Client: What surface does this minibinder cover? Its target is a beta/gamma crystallin 'Greek key' domain-containing protein from Physalacriaceae, possibly just one domain.

Target: MYFSTKSVAAFILSTLAFAYAAPAGVYFCVDPSFQGSCAYVTAEAGTCISFAAGDSWNKAISSILPDVSTVCTFYSAVNCTGTTFQVTKEYATLVGTGFNEQASSFACS

Starting binder: QEEEEKIFIIEVEIEGEDYAFLTFDERLAFRLARELKERGYQFIFLRYPKNSKPKSKRFRRVIRRARRRSEARGGLYIRPKKDLEQ

Predicted starting complex, target first:
Amino acid sequence: MYFSTKSVAAFILSTLAFAYAAPAGVYFCVDPSFQGSCAYVTAEAGTCISFAAGDSWNKAISSILPDVSTVCTFYSAVNCTGTTFQVTKEYATLVGTGFNEQASSFACS
Amino acid sequence: QEEEEKIFIIEVEIEGEDYAFLTFDERLAFRLARELKERGYQFIFLRYPKNSKPKSKRFRRVIRRARRRSEARGGLYIRPKKDLEQ
Repeated sequence: MYFSTKSVAAFILSTLAFAYAAPAGVYFCVDPSFQGSCAYVTAEAGTCISFAAGDSWNKAISSILPDVSTVCTFYSAVNCTGTTFQVTKEYATLVGTGFNEQASSFACS
Repeated sequence: QEEEEKIFIIEVEIEGEDYAFLTFDERLAFRLARELKERGYQFIFLRYPKNSKPKSKRFRRVIRRARRRSEARGGLYIRPKKDLEQ
């Protein structure tokens, strides 16, 4: 069943009216300079987000931008394990950091 | 001359159910994401250029259907998130 965009947007906004402090988010892309496929993910602080081995996001991230005052740790293995790369600011490229296209999971706070 | 077409997907839980909101309209996608963020909701915003790796056969079929329907070409096309995960 399909809905018009205006009806759905109004419904979503009305049901979401109790918002309080926004959860922290991070924006990332598969190519440097925020090109290619991109995602912006929000989650409760400390939540580990993992990419399965067959997921197109696994071992693919080349640029990262966390929200203001948000710190994200990216991990070389799933379930926030393995080697780490901490991101506290924009990285238009991860080339030269040792973590280009290495992330299999991350968590932000 | 032909601009690379992108698809935007916003995944969000509403009243215990997971939904995927699909659109080819960049302004609509960013507007929806901004409203969700301003209201403090957790969501996933995805942008895929048409040449990105496909996620699954079902995902490709849903995208083709959305592209061909009039309400999807600049409108919002809504599916249960599980329709994208096969």

Consultant: The binder's third strand pairs with the target strand around Cys38 to Thr42, while other binder residues cover the target's hydrophobic N-terminal stretch. All structures and mutation effects here are computed predictions, not measurements. Each mutant is compared with the parent, the best design so far.

Client: What do R47A and L76A do?

Consultant: They are expected to hurt badly, leaving no reliable pose. Alanine cannot supply Arg47's side-chain hydrogen bond to the target's Gly36 backbone, and offers less than Leu76 against target Val8. Either loss could matter.

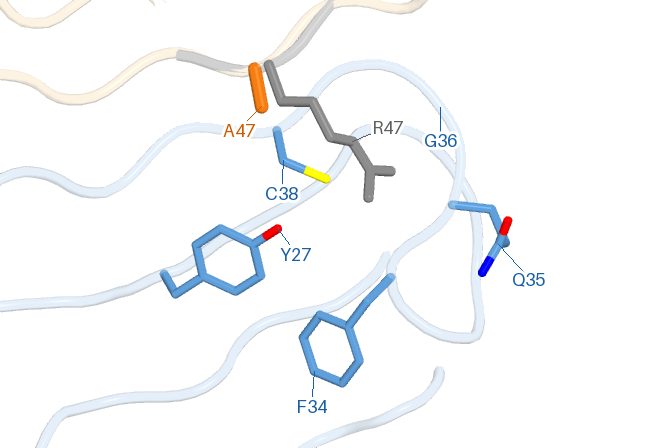
R47A near target Phe34, Gly36 and Cys38, with the old side chain gray, the new orange and target residues blue. These views use one predicted model apiece and draw its polar contacts as dashes; some don't hold up in repeat predictions, and the text doesn't count them.

Client: And L46N with L76F?

Consultant: This pair is expected to hurt, and the binder's placement becomes uncertain. Strand residue Leu46 rests on target Ala39, where polar asparagine may fit poorly, though the loop mutation beside target Val8 could contribute.

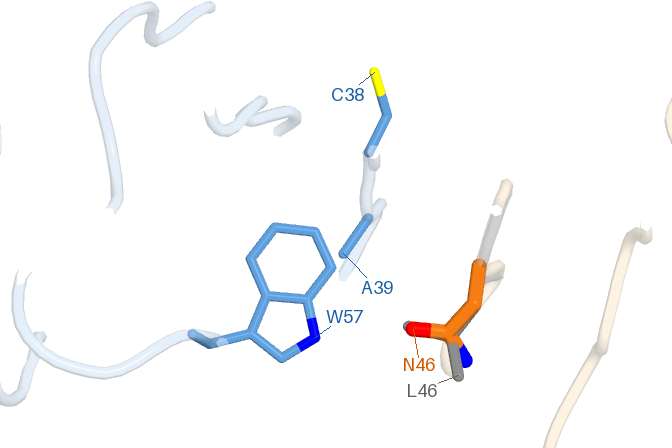
L46N, overlaid on the parent's pose, with target Cys38, Ala39 and Trp57.

Client: How about Q42N and Y48K?

Consultant: They are expected to hurt, with no dependable pose. Gln42 lies against target Pro23 and Ala43, which asparagine may not reach. Lysine replaces a tyrosine that contacts target Ser37 and hydrogen-bonds to Trp57.

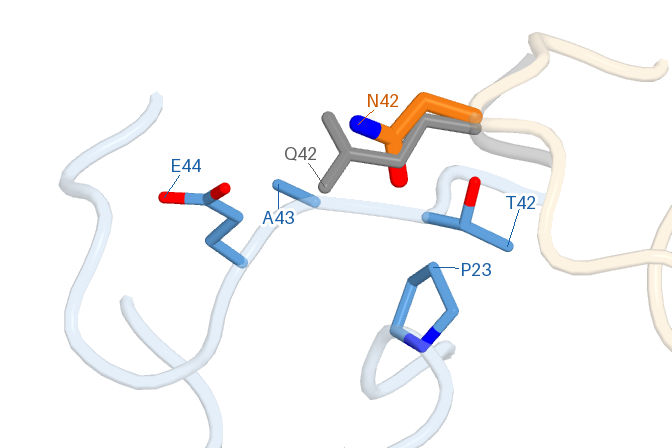
Q42N with target Pro23 and Ala43.

Client: What of R39S with Y41F?

Consultant: Little change is expected, so the parent stays. Helix residue Arg39 loses its packing against target Leu13, loop residue Tyr41 its hydrogen bonds to the target's Leu16 and Ala17 backbone, and Ile78 its contact with target Val8. The replacements only graze the target, suggesting those contacts are dispensable.

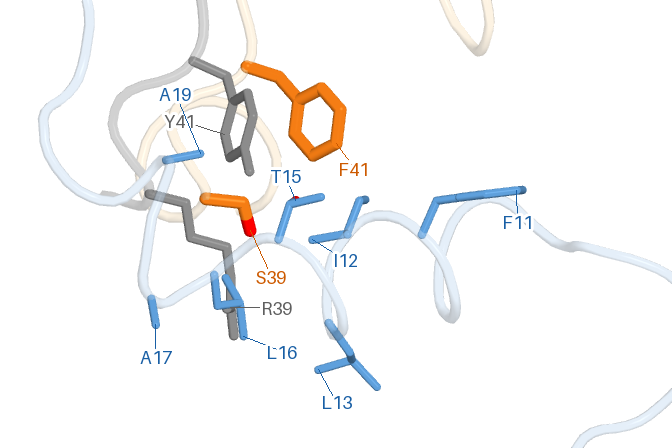
Y41F and R39S with target Leu13, Leu16 and Ala17.

Client: F43I and F45W?

Consultant: These are expected to hurt greatly, and no convincing pose emerges. Both phenylalanines lean on target Tyr40, and their backbones bond to target Thr42 and Tyr40 respectively. A branched side chain or larger ring may disturb that pairing.

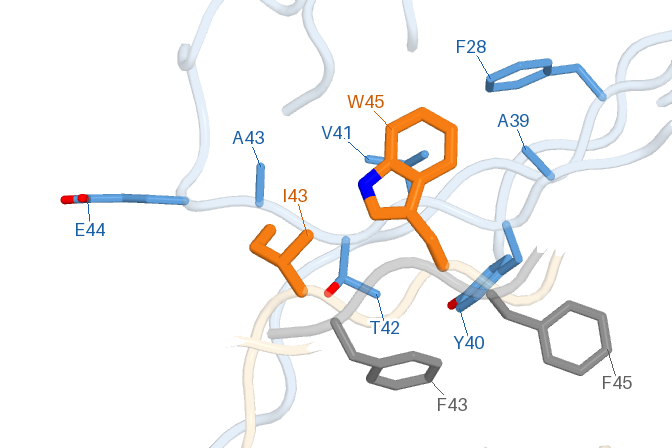
F45W and F43I, overlaid on the parent's pose, with target Tyr40 and Thr42.

Client: What about I44M with F45I?

Consultant: The combination is expected to hurt severely, leaving the placement unresolved. In the parent's strand, Ile44 meets target Val41 and Phe45 meets target Tyr40. Both replacements are hydrophobic, so shape probably matters too.

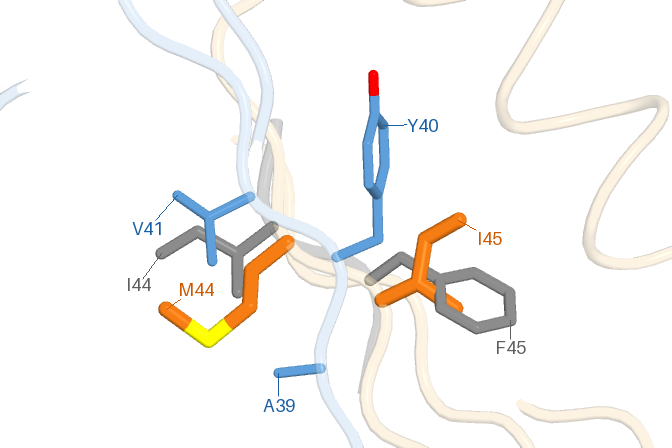
F45I and I44M with target Tyr40 and Val41.

Client: And R69E with L76F?

Consultant: They are expected to help greatly, and this mutant becomes the parent. Phe76 retains contact with target Val8 and adds a backbone hydrogen bond to target Phe3, although Ile78 leaves Val8. Glu69, in the second helix, brushes target Tyr2. Better anchoring of the target's N-terminus is plausible, but neither mutation earns sole credit. The result also casts suspicion on L46N in the earlier pairing.

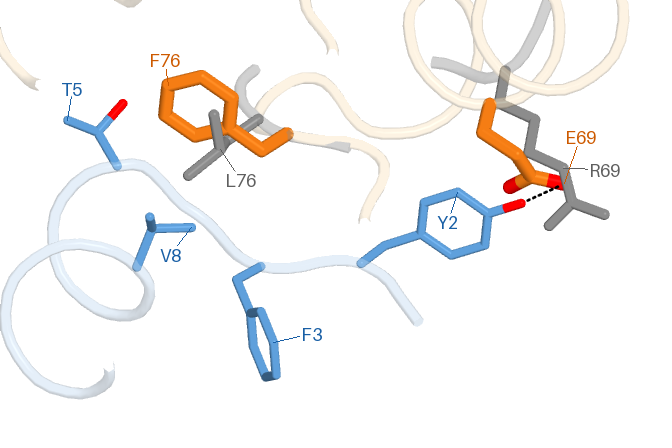
L76F and R69E with target Tyr2, Phe3 and Val8.

Client: What do E2N and K81R do?

Consultant: They are expected to help, and both carry forward into the new parent. Neither loop position holds a steady target contact before or after. The pose shifts and binder Lys37 regains a hydrogen bond to target Tyr40, but the mutated residues' contacts do not explain why.

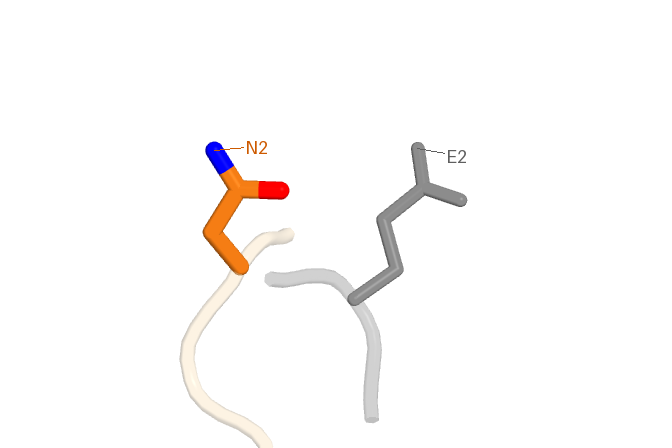
E2N, with the old binder overlaid on the new pose and no target residue close enough to draw.

Client: How about I7V and F45L?

Consultant: This pair is expected to hurt. Position 7, in the first strand, has no steady target contact. Leu45 keeps the backbone bond to target Tyr40, but both it and Lys37 stop packing against that ring. The shifted pose adds contacts with target Val8, Phe11 and Thr15, apparently without compensating.

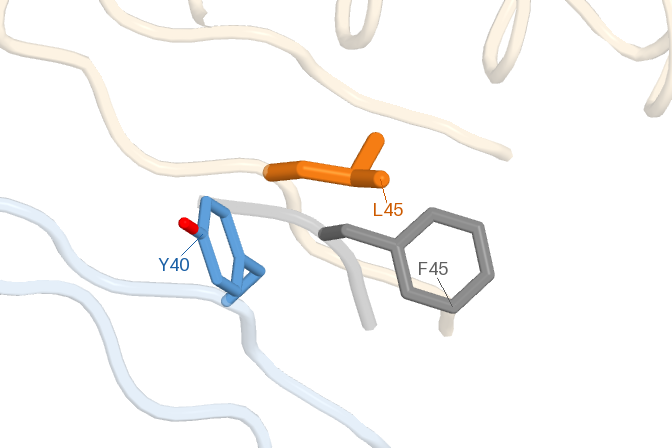
F45L with target Tyr40.

Client: And F45L alongside P54L?

Consultant: Together they are expected to hurt badly. The pose moves, yet here Leu45 keeps both its bond and its packing with target Tyr40, and loop position 54 makes no lasting contact. The contacts leave this unexplained; losing proline's rigidity is one possibility.

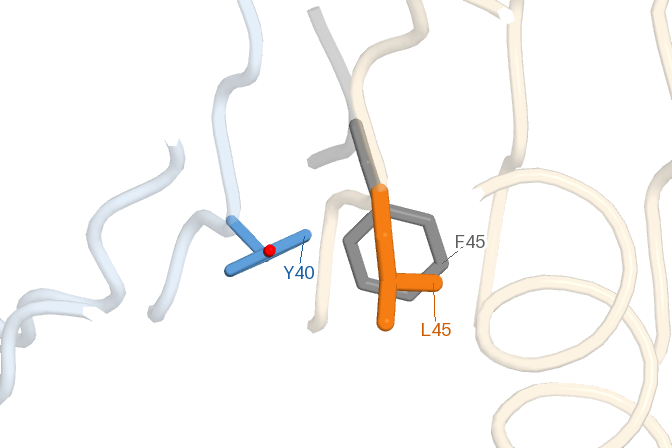
F45L beside target Tyr40.

Client: What about E4N with P54L?

Consultant: These are expected to hurt. Neither loop position steadily engages the target in parent or mutant, though the binder shifts. Any effect is presumably indirect.

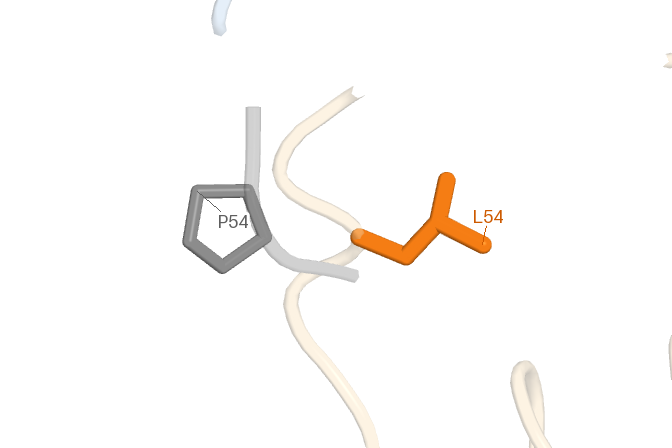
P54L, with no target residue close enough to draw.

Client: I10V with P54L?

Consultant: That is expected to hurt considerably. Position 10, in the first strand, stays off the interface, and Leu54 only skims target Ser56 in an altered pose. Every mutant containing P54L fares worse, hinting that proline shapes this loop, although it never changes alone.

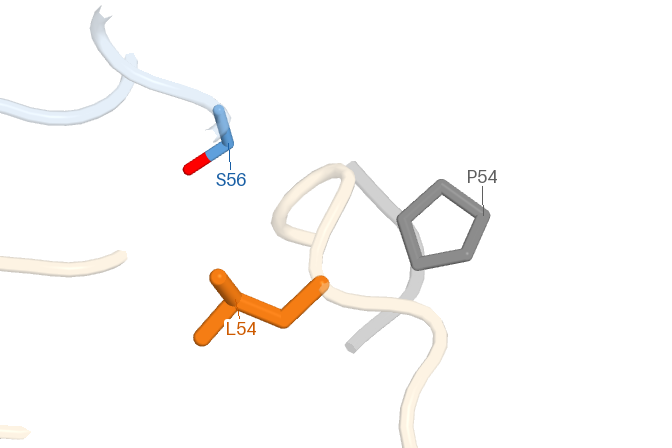
P54L near target Ser56, with the old binder overlaid on the new pose.

Client: What happens with R47M and Y48Q?

Consultant: They are expected to hurt greatly. Met47 keeps the backbone pairing with target Cys38 and adds packing against Tyr27 and Ala39, but lacks arginine's hydrogen bonds to the target's Phe34 and Gly36 backbone. Gln48 loses target Trp57 and hardly reaches Ser37. The shifted pose also gains contacts with target Thr42 and Glu44, which seemingly cannot replace the lost donors and ring.

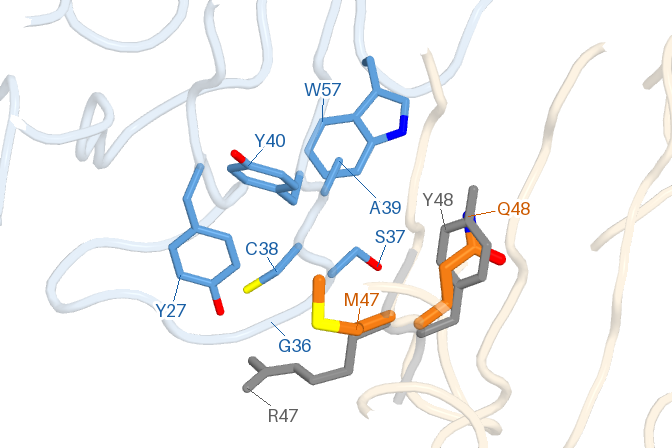
R47M and Y48Q with target Tyr27, Gly36, Ser37, Cys38 and Trp57.

Client: And E15R with Y48G?

Consultant: Both together are expected to hurt severely, with no trustworthy pose. Loop residue Glu15 has no steady contact to lose, whereas glycine removes the ring lying against target Ser37 and Trp57 and may loosen the binder's strand.

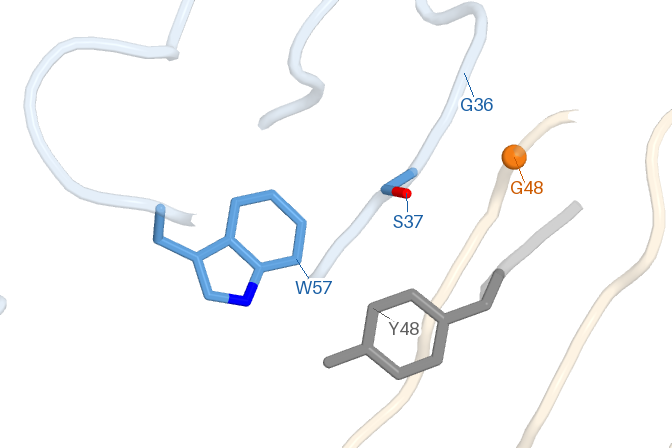
Y48G, overlaid on the parent's pose, with target Gly36, Ser37 and Trp57.

Client: How about I14L and R67Y?

Consultant: They are expected to hurt badly. First-strand Ile14 has only a glancing contact with target Val8, which leucine loses as the pose shifts. Helix position 67 has no steady contact either way. So small a contact change does not account for the result.

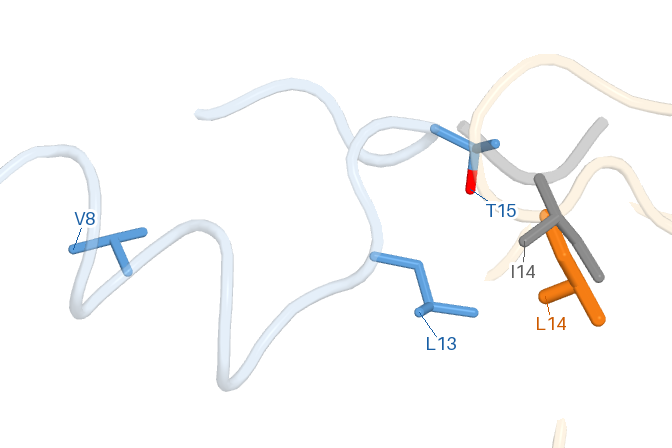
I14L with target Val8, Leu13 and Thr15.

Client: What of E38I with G40Y?

Consultant: The pair is expected to hurt greatly, leaving the binder's position unclear. Helix residue Glu38 has no steady target partner, while binder Gly40 just reaches target Pro23. Tyrosine might crowd that spot or strain a loop suited to glycine.

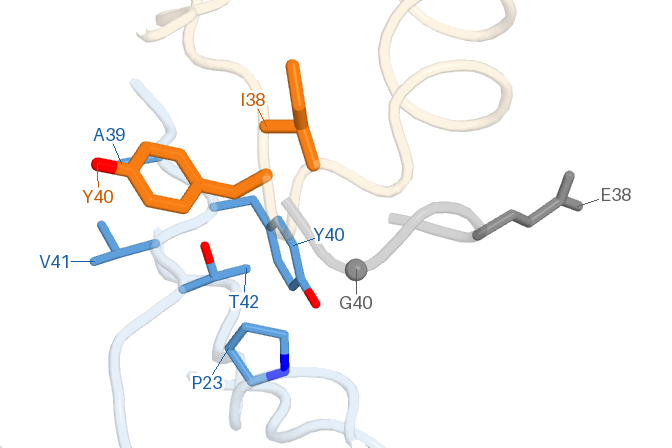
G40Y and E38I, overlaid on the parent's pose, with target Pro23, Tyr40 and Val41.

Client: And E15F with R39K?

Consultant: These are expected to hurt. Position 15 remains off the interface, and Lys39 loses arginine's faint contacts with target Ala9 and Ala19 as the pose shifts. Since serine at 39 is tolerated in an earlier mutant, that loss is a weak explanation.

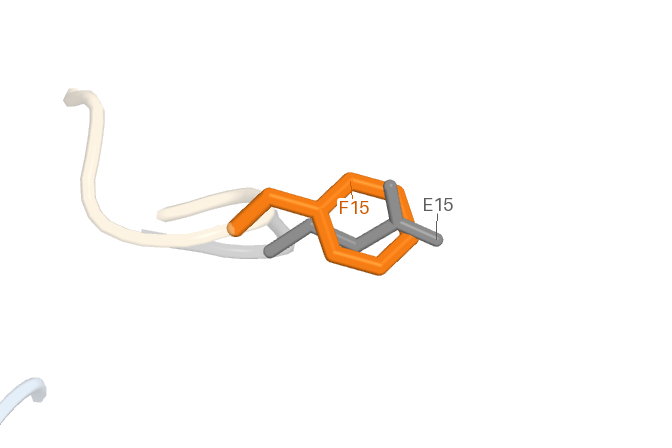
E15F, with the old binder overlaid on the new pose and no target residue close enough to draw.

Client: Which design comes out best?

Consultant: The one carrying E2N, R69E, L76F and K81R. It is predicted to be far better than the start, with a confidently modelled interface.

Final binder: QNEEEKIFIIEVEIEGEDYAFLTFDERLAFRLARELKERGYQFIFLRYPKNSKPKSKRFRRVIRRARRESEARGGFYIRPRKDLEQ

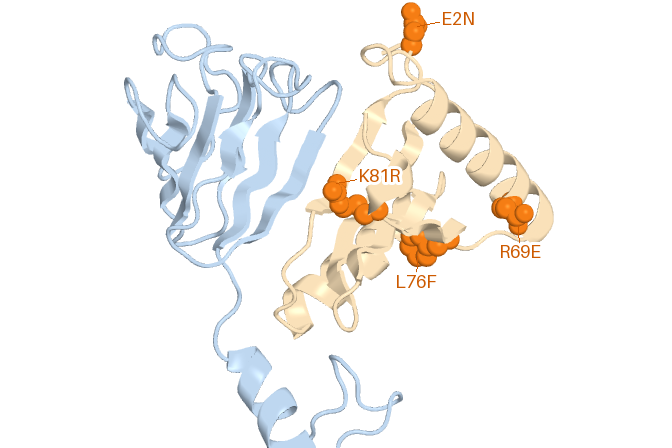
The final complex, with the target pale blue, the binder pale orange and side chains that differ from the start as orange spheres.

Client: So what does this target want from a binder?

Consultant: The predictions favor backbone pairing of binder Phe43, Phe45 and Arg47 with target Thr42, Tyr40 and Cys38. Around it, they favor phenylalanines at 43 and 45 against target Tyr40, hydrophobic Ile44 against target Val41, and Leu46 against target Ala39 and Trp57. Position 47 suits arginine, which donates hydrogen bonds to the target's Phe34 and Gly36 backbone, and 48 suits an aromatic ring beside target Trp57.

At the edges, binder Gln42 meets target Pro23 and Ala43, Pro49 covers target Gly36 and Ser37, and Lys37 bonds to target Tyr40 and forms a salt bridge with Asp67.

The favored mutations all lie outside this core, and because they come in pairs, individual preferences remain inferences. The predictions favor keeping the core intact and varying its surroundings cautiously, while avoiding smaller or reshaped side chains along the paired strand, bulk at binder Gly40, and loss of binder Pro54.